Designing a minibinder against ribosomal protein bS16

Target, small ribosomal subunit protein bS16 from Rhodovibrio: MALAIRLQRGGAKKRPHFRIVVADNRSPRDGRFIETLGYYNPMVAPDHPDRQKVKTERAKYWIDQGAKPSDRVHRILSQAQVVPAFEVPKNQTKKNKPKAKAQERMEEERKRQEEAAKQAAEPADEGESAS

Starting binder, 89 residues: DESYDLIAELFDLLMESDLYADIDDELEKMLDDLLAAYNNGDLDGMYRILISIRNFIEAKMAEYPEDYDDFMEIVNKFIKVVEEKIKQQ

The site combines nonpolar patches with many basic side chains. The binder's helix 1 lies against target Pro16, Phe18, Tyr40, Pro42 and Met43, while helix 2 offers acids to target Arg51, Arg72 and Arg75. All structures and effects here come from computation rather than experiment. Each variant is built on, and compared with, the best design so far, called the incumbent.

1. What do Y4D in helix 1 and the loop substitutions L19E and Y64L do? Prediction: they destabilize the complex. Binder Tyr4 rests against target Met43, which the short, charged Asp only grazes. The binder shifts, bringing its Asp18 near the like-charged target Asp71. Either change could contribute; position 64 has no lasting contact before or after.

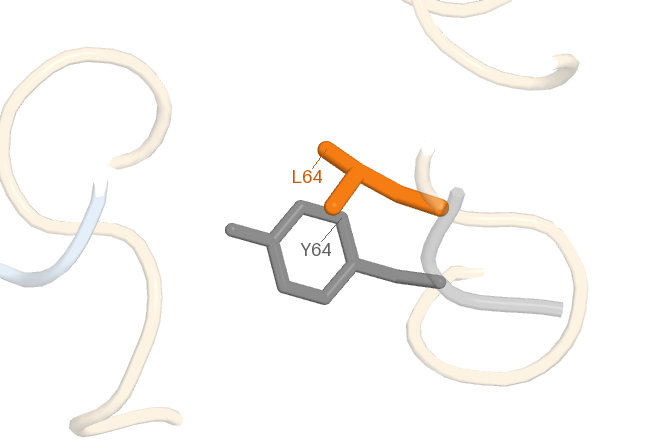
Y64L, with the old binder laid onto the new pose, shows the old side chain in gray and the new in orange; target residues, blue in close-ups, are too distant to draw. Dashes in these pictures mark polar contacts in a single prediction; the text follows the consensus of the predictions, so the two can differ.

2. How does M15L in helix 1 fare with D25I in helix 2? Prediction: the pair stabilizes the complex and becomes the incumbent. Leu15 keeps methionine's contacts with target Phe18, Tyr40 and Arg72 and adds Pro42. Ile25 lies against target Arg75, which Asp hardly reached. Better nonpolar packing is a plausible reason, though neither substitution is tested alone.

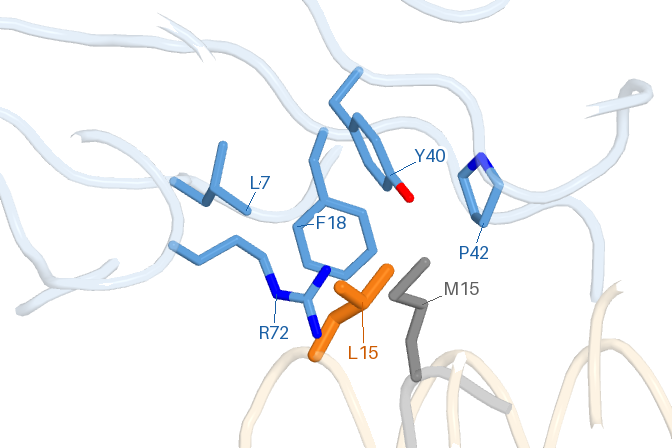
M15L with target Leu7, Phe18, Tyr40, Pro42 and Arg72.

3. What follows from I25L and D32R, both in helix 2? Prediction: the complex is strongly destabilized. No reliable binding arrangement emerges, so the new contacts are unknown. In the incumbent, Asp32 forms a salt bridge with target Arg51; an arginine there would plausibly repel that partner, although Leu25 may share the blame.

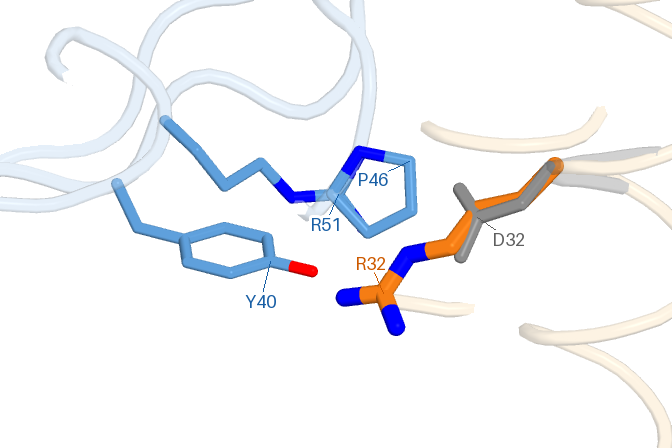
D32R laid onto the earlier design's pose, with target Tyr40, Pro46 and Arg51.

4. Suppose helix 1 takes Y4L and A8V, and helix 3 takes E58R? Prediction: a large destabilization. Leu4 keeps target Met43 but loses tyrosine's contact with Arg15, and Val8 loses alanine's contact with target Lys14. The binder moves, breaking its Asp5 salt bridge to target Arg15. Position 58 stays off the interface, so suspicion falls on helix 1.

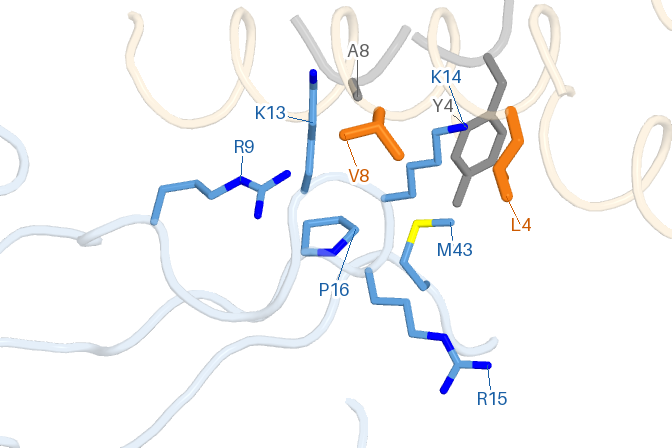
A8V and Y4L with target Lys14, Arg15, Pro16 and Met43.

5. What if A8V comes with Y68D in helix 4? Prediction: this variant destabilizes the complex. Val8 again touches target Pro16 and Met43 but not Lys14, and the Asp5 bridge to target Arg15 again breaks. Position 68 makes no lasting contact, which suggests that branched valine is too bulky for the space alanine occupies.

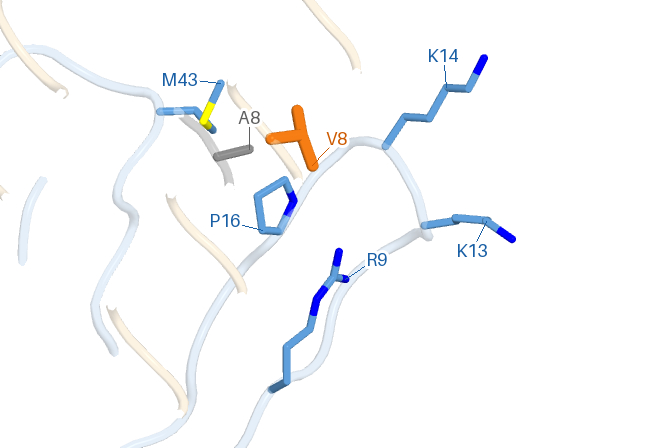
A8V with target Lys14, Pro16 and Met43.

6. How does the complex respond to D5Q in helix 1 and L35F in helix 2? Prediction: it is destabilized. Gln5 trades the salt bridge with target Arg15 for a hydrogen bond to the backbone of target Lys14. Phe35 adds target Val44 to leucine's Met43 contact, but the binder shifts and its Ala8 leaves Lys14. The new contacts apparently do not repay those losses.

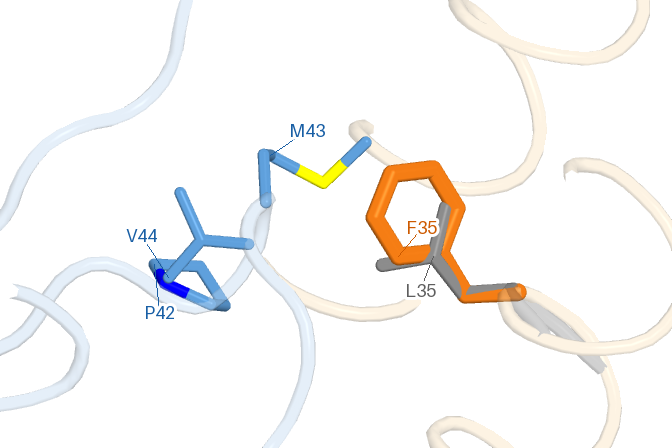
L35F, with the old binder laid onto the new pose, beside target Pro42, Met43 and Val44.

7. What about D32I together with E58D? Prediction: the substitutions destabilize the complex. Ile32 touches target Pro46 as Asp did, but cannot form a salt bridge with Arg51. Since position 58 remains away from the target, the missing charge is the likelier cause.

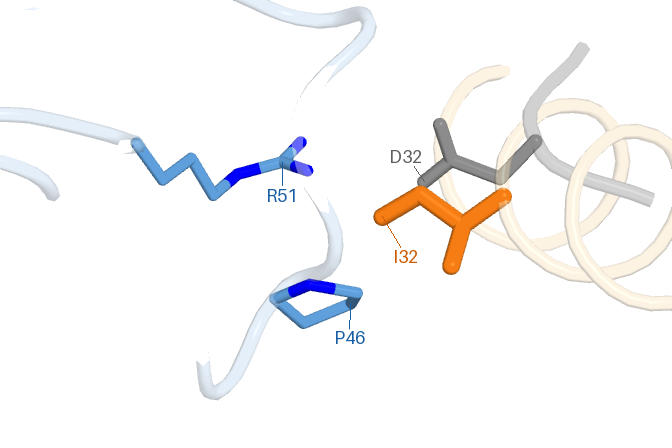
D32I with target Pro46 and Arg51.

8. Where do A8M and F11H in helix 1, plus E63Q in a loop, lead? Prediction: to a much less stable complex. Met8 contacts target Lys13 in place of Lys14, and His11 keeps target Pro42 but loses phenylalanine's contact with Met43. Binder Asp5 loses both its partners, while position 63 has none either way. Crowding at 8 and polarity at 11 may both unseat the helix.

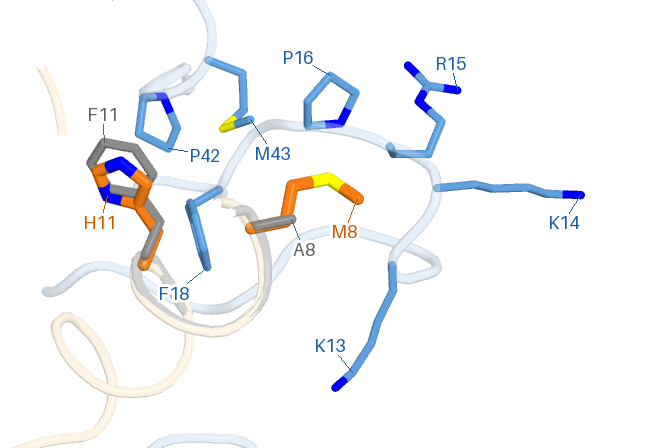
A8M and F11H, with the old binder laid onto the new pose, beside target Lys13, Pro16, Pro42 and Met43.

9. What happens with D12Q in helix 1 and E63N? Prediction: the complex is greatly destabilized. Asp12 forms a salt bridge with target Arg9 and touches Pro16; Gln merely rests against Arg9 and Phe18, and Asn63 only brushes the target. Binder Glu16 nears the like-charged target Asp30, and Asp5 loses target Arg15. Losing a charge pair without a good replacement may explain the result.

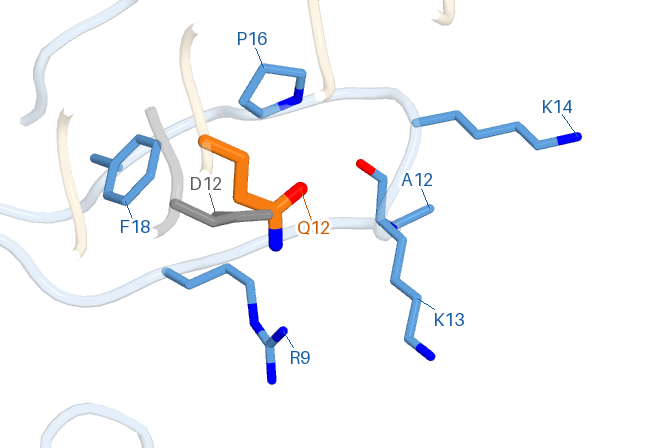
D12Q with target Arg9, Pro16 and Phe18.

10. How does A8V fare beside the loop substitution Y20F? Prediction: it is a destabilizing combination. Phe20 extends tyrosine's contact with target Gln92 to Thr93 and Lys94. Yet position 8 once more loses target Lys14, and Asp5 loses target Arg15, so valine may again be the difficulty.

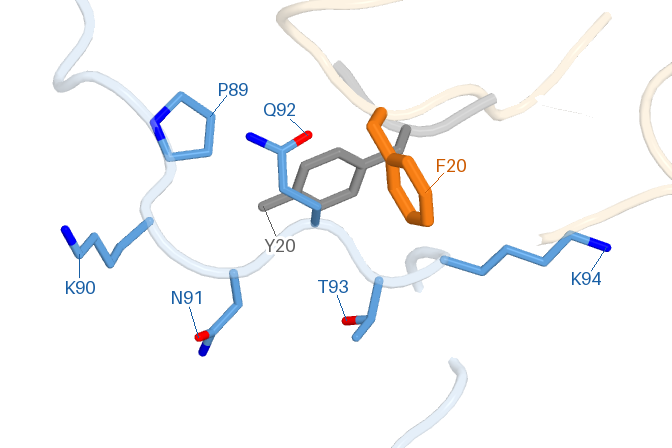
Y20F with target Gln92, Thr93 and Lys94.

11. What is the effect of L15H with A21R in the following loop? Prediction: the pair destabilizes the complex. Arg21 forms a salt bridge with target Asp71 that alanine could not, but His15 gives up leucine's contact with target Pro42, and Asp5 parts from target Arg15. Polar histidine probably suits this largely nonpolar patch less well.

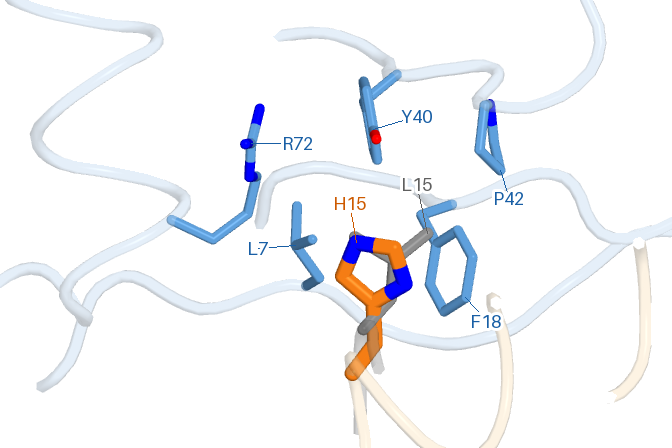
L15H with target Phe18, Tyr40, Pro42 and Arg72.

12. And Y4F with the loop substitutions A21T and M61V? Prediction: together they stabilize the complex, giving a new incumbent. Phe4 keeps tyrosine's contacts with target Arg15 and Met43, so the hydroxyl seems dispensable. Thr21, like alanine, only skims the target, and position 61 stays clear. As the binder shifts, Leu19 reaches target Lys94 and the Tyr20 backbone hydrogen-bonds to target Asp71, while Asp24 loses its bridges to target Arg72 and Arg75. No single substitution can be credited.

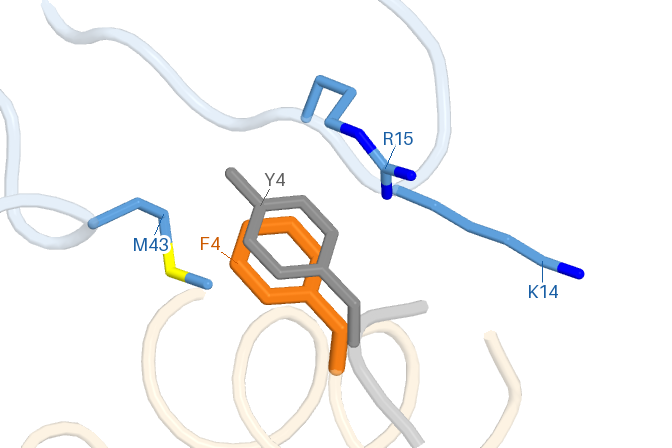
Y4F with target Lys14, Arg15 and Met43.

13. What comes of E28W in helix 2 with Y64Q? Prediction: a steep loss of stability. Trp28 retains a hydrogen bond to target Tyr40 and packs widely, but forfeits glutamate's salt bridges with target Arg51 and Arg72. Gln64 hydrogen-bonds to target Thr93 but loses tyrosine's hold on Asn91. Added bulk seems a poor exchange for charge among these arginines.

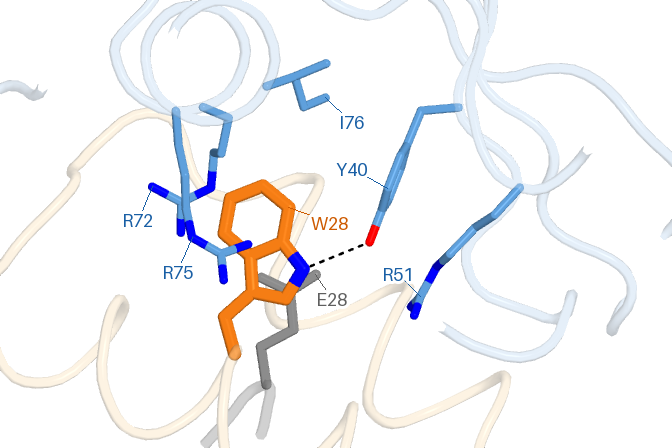
E28W with target Tyr40, Arg51, Arg72, Arg75 and Ile76.

14. What if two loop tyrosines change, through Y20Q and Y64Q? Prediction: the complex is destabilized. Tyr20 lies against target Asp71 and Arg72, and Tyr64 against target Asn91 and Thr93; neither glutamine keeps a lasting contact. New salt bridges from helix 2 apparently cannot replace the loops' grip.

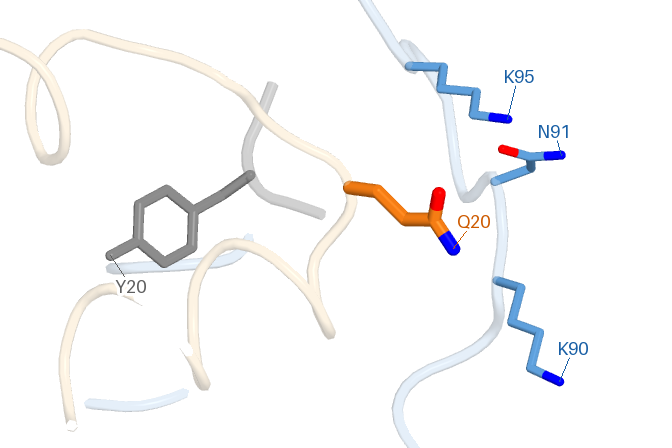
Y20Q, with the old binder laid onto the new pose, near target Lys90, Asn91 and Lys95.

15. How do T21H and E28D compare with the incumbent? Prediction: they sharply destabilize the complex. Asp28 pairs with target Arg72 and Arg75 but loses glutamate's links to Tyr40 and Arg51, suggesting that reach matters as well as charge. His21 hydrogen-bonds to target Asp71, which binder Tyr20 now leaves, so it too may contribute.

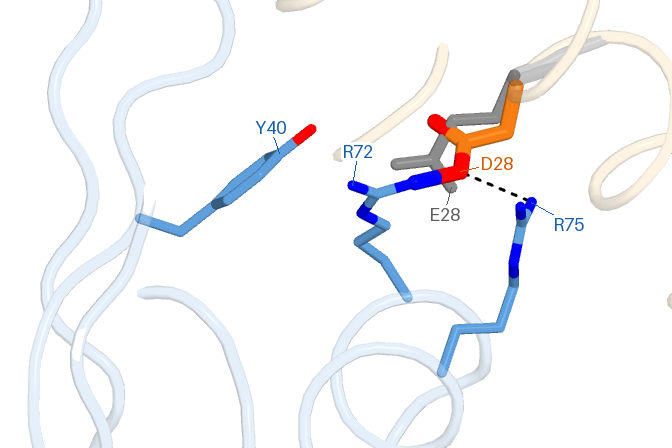
E28D, with the old binder laid onto the new pose, beside target Tyr40, Arg72 and Arg75.

16. What do Y20F, I25N and E63D do together? Prediction: they destabilize the complex severely. Phe20 leaves target Asp71 and Arg72 for Lys94. Asn25 replaces isoleucine's packing against target Arg75 and Val88 with a hydrogen bond to Arg75. Asp63 makes no lasting contact, and binder Tyr64 and Asp67 lose target Thr93. The cost may be spread across these losses.

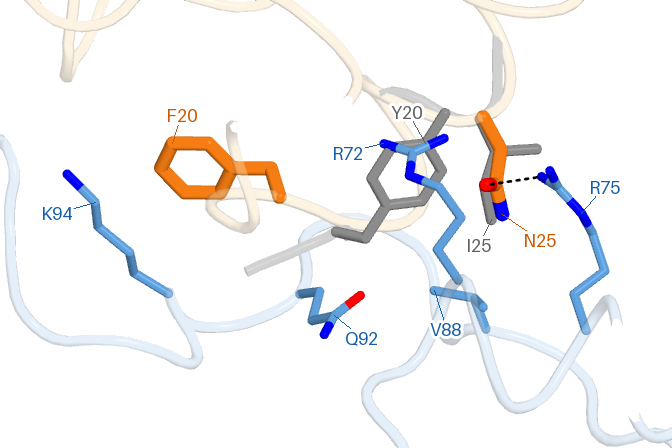
Y20F and I25N, with the old binder laid onto the new pose, near target Arg72, Arg75, Val88 and Lys94.

17. What about Y20D with D32N? Prediction: this pairing destabilizes the complex. Asp20 gains a salt bridge with target Arg75 but loses the backbone hydrogen bond to Asp71, an acid it still lies against. Asn32 reduces the salt bridge with target Arg51 to a hydrogen bond. Either exchange could be responsible.

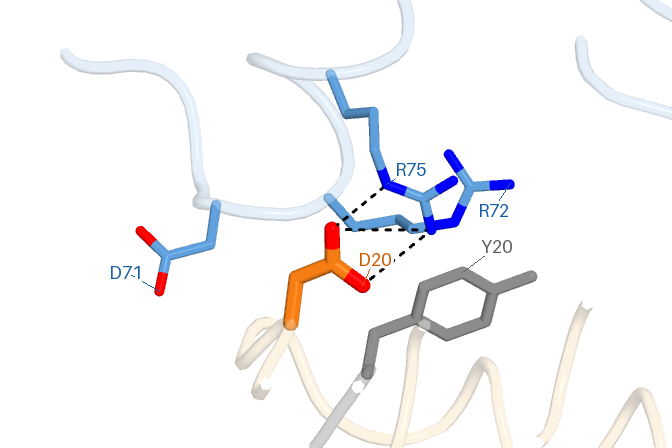
Y20D with target Asp71, Arg72 and Arg75.

18. How does helix 1 respond to A8G and D12T? Prediction: the complex is stabilized, and this variant becomes the incumbent. Gly8 only brushes alanine's former neighbors. Thr12 gives up the salt bridge with target Arg9 and hydrogen-bonds to the backbone of target Lys13. Binder Glu16 takes over Arg9, and Glu9 replaces Asp5 in a bridge to target Lys14. Unlike in the Gln12 variant, Arg9 thus keeps an acidic partner, which may explain the difference, though the two substitutions cannot be separated.

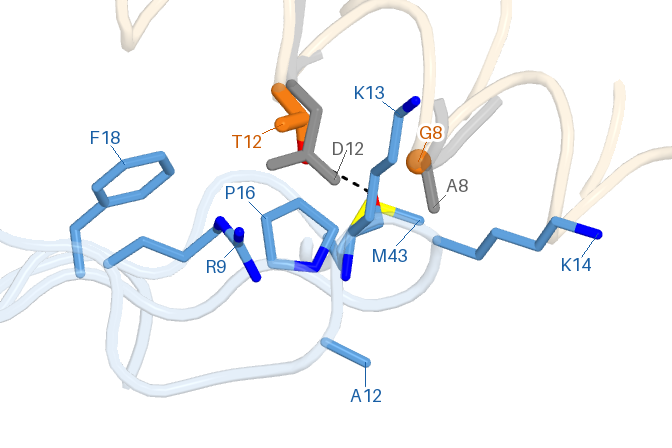
D12T and A8G with target Arg9, Lys13, Lys14, Pro16 and Met43.

19. What results from D1T at the N-terminus with I23L and D32Q in helix 2? Prediction: the complex is strongly destabilized. Positions 1 and 23 hardly touch the target before or after. Gln32 loses aspartate's contact with target Pro46 and its bridge to Arg51, and binder Glu28 loses Arg51 too. Leaving that arginine without either acid is the likeliest cause.

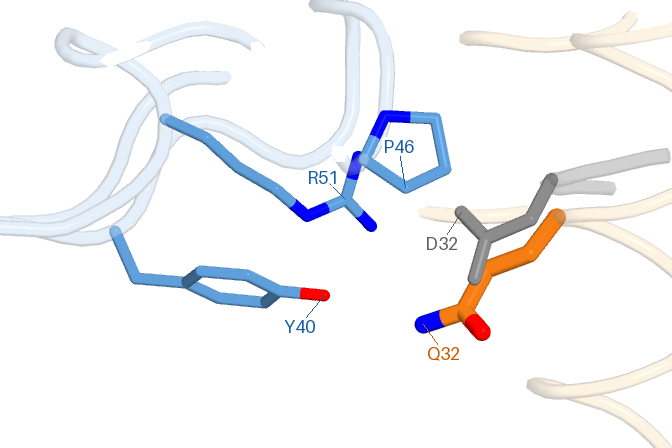
D32Q with target Tyr40, Pro46 and Arg51.

The best design is variant 18, which carries Y4F, A8G, D12T, M15L, A21T, D25I and M61V. It is predicted, with a confidently modelled interface, to form a far more stable complex than the starting binder.

Final sequence: DESFDLIGELFTLLLESDLYTDIDIELEKMLDDLLAAYNNGDLDGMYRILISIRNFIEAKVAEYPEDYDDFMEIVNKFIKVVEEKIKQQ

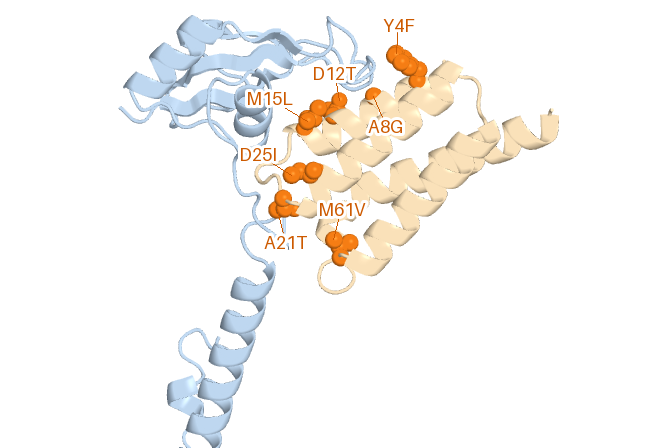
The whole final complex, with the target pale blue, the binder pale orange and side chains that differ from the start as orange spheres.

What does this target want from a binder? Allowing that substitutions always came in groups, the predictions favor a nonpolar face on helix 1: aromatic rings at binder positions 4 and 11 against target Met43, and leucine at 15 against target Phe18, Tyr40 and Pro42. They favor a very small residue at 8, with glycine there accompanying threonine at 12, and acids at 5, 9 and 16 for target Arg15, Lys14 and Arg9.

On helix 2, they favor isoleucine at 25 against target Arg75 and Val88, glutamate at 28 to span target Tyr40, Arg51 and Arg72, and aspartate at 32 for Arg51. In the loops, tyrosines at 20 and 64 appear worth keeping. The predictions argue against bulk at 8, histidine at 11 or 15, shortening or neutralizing Glu28, and removing or reversing the charge at 32.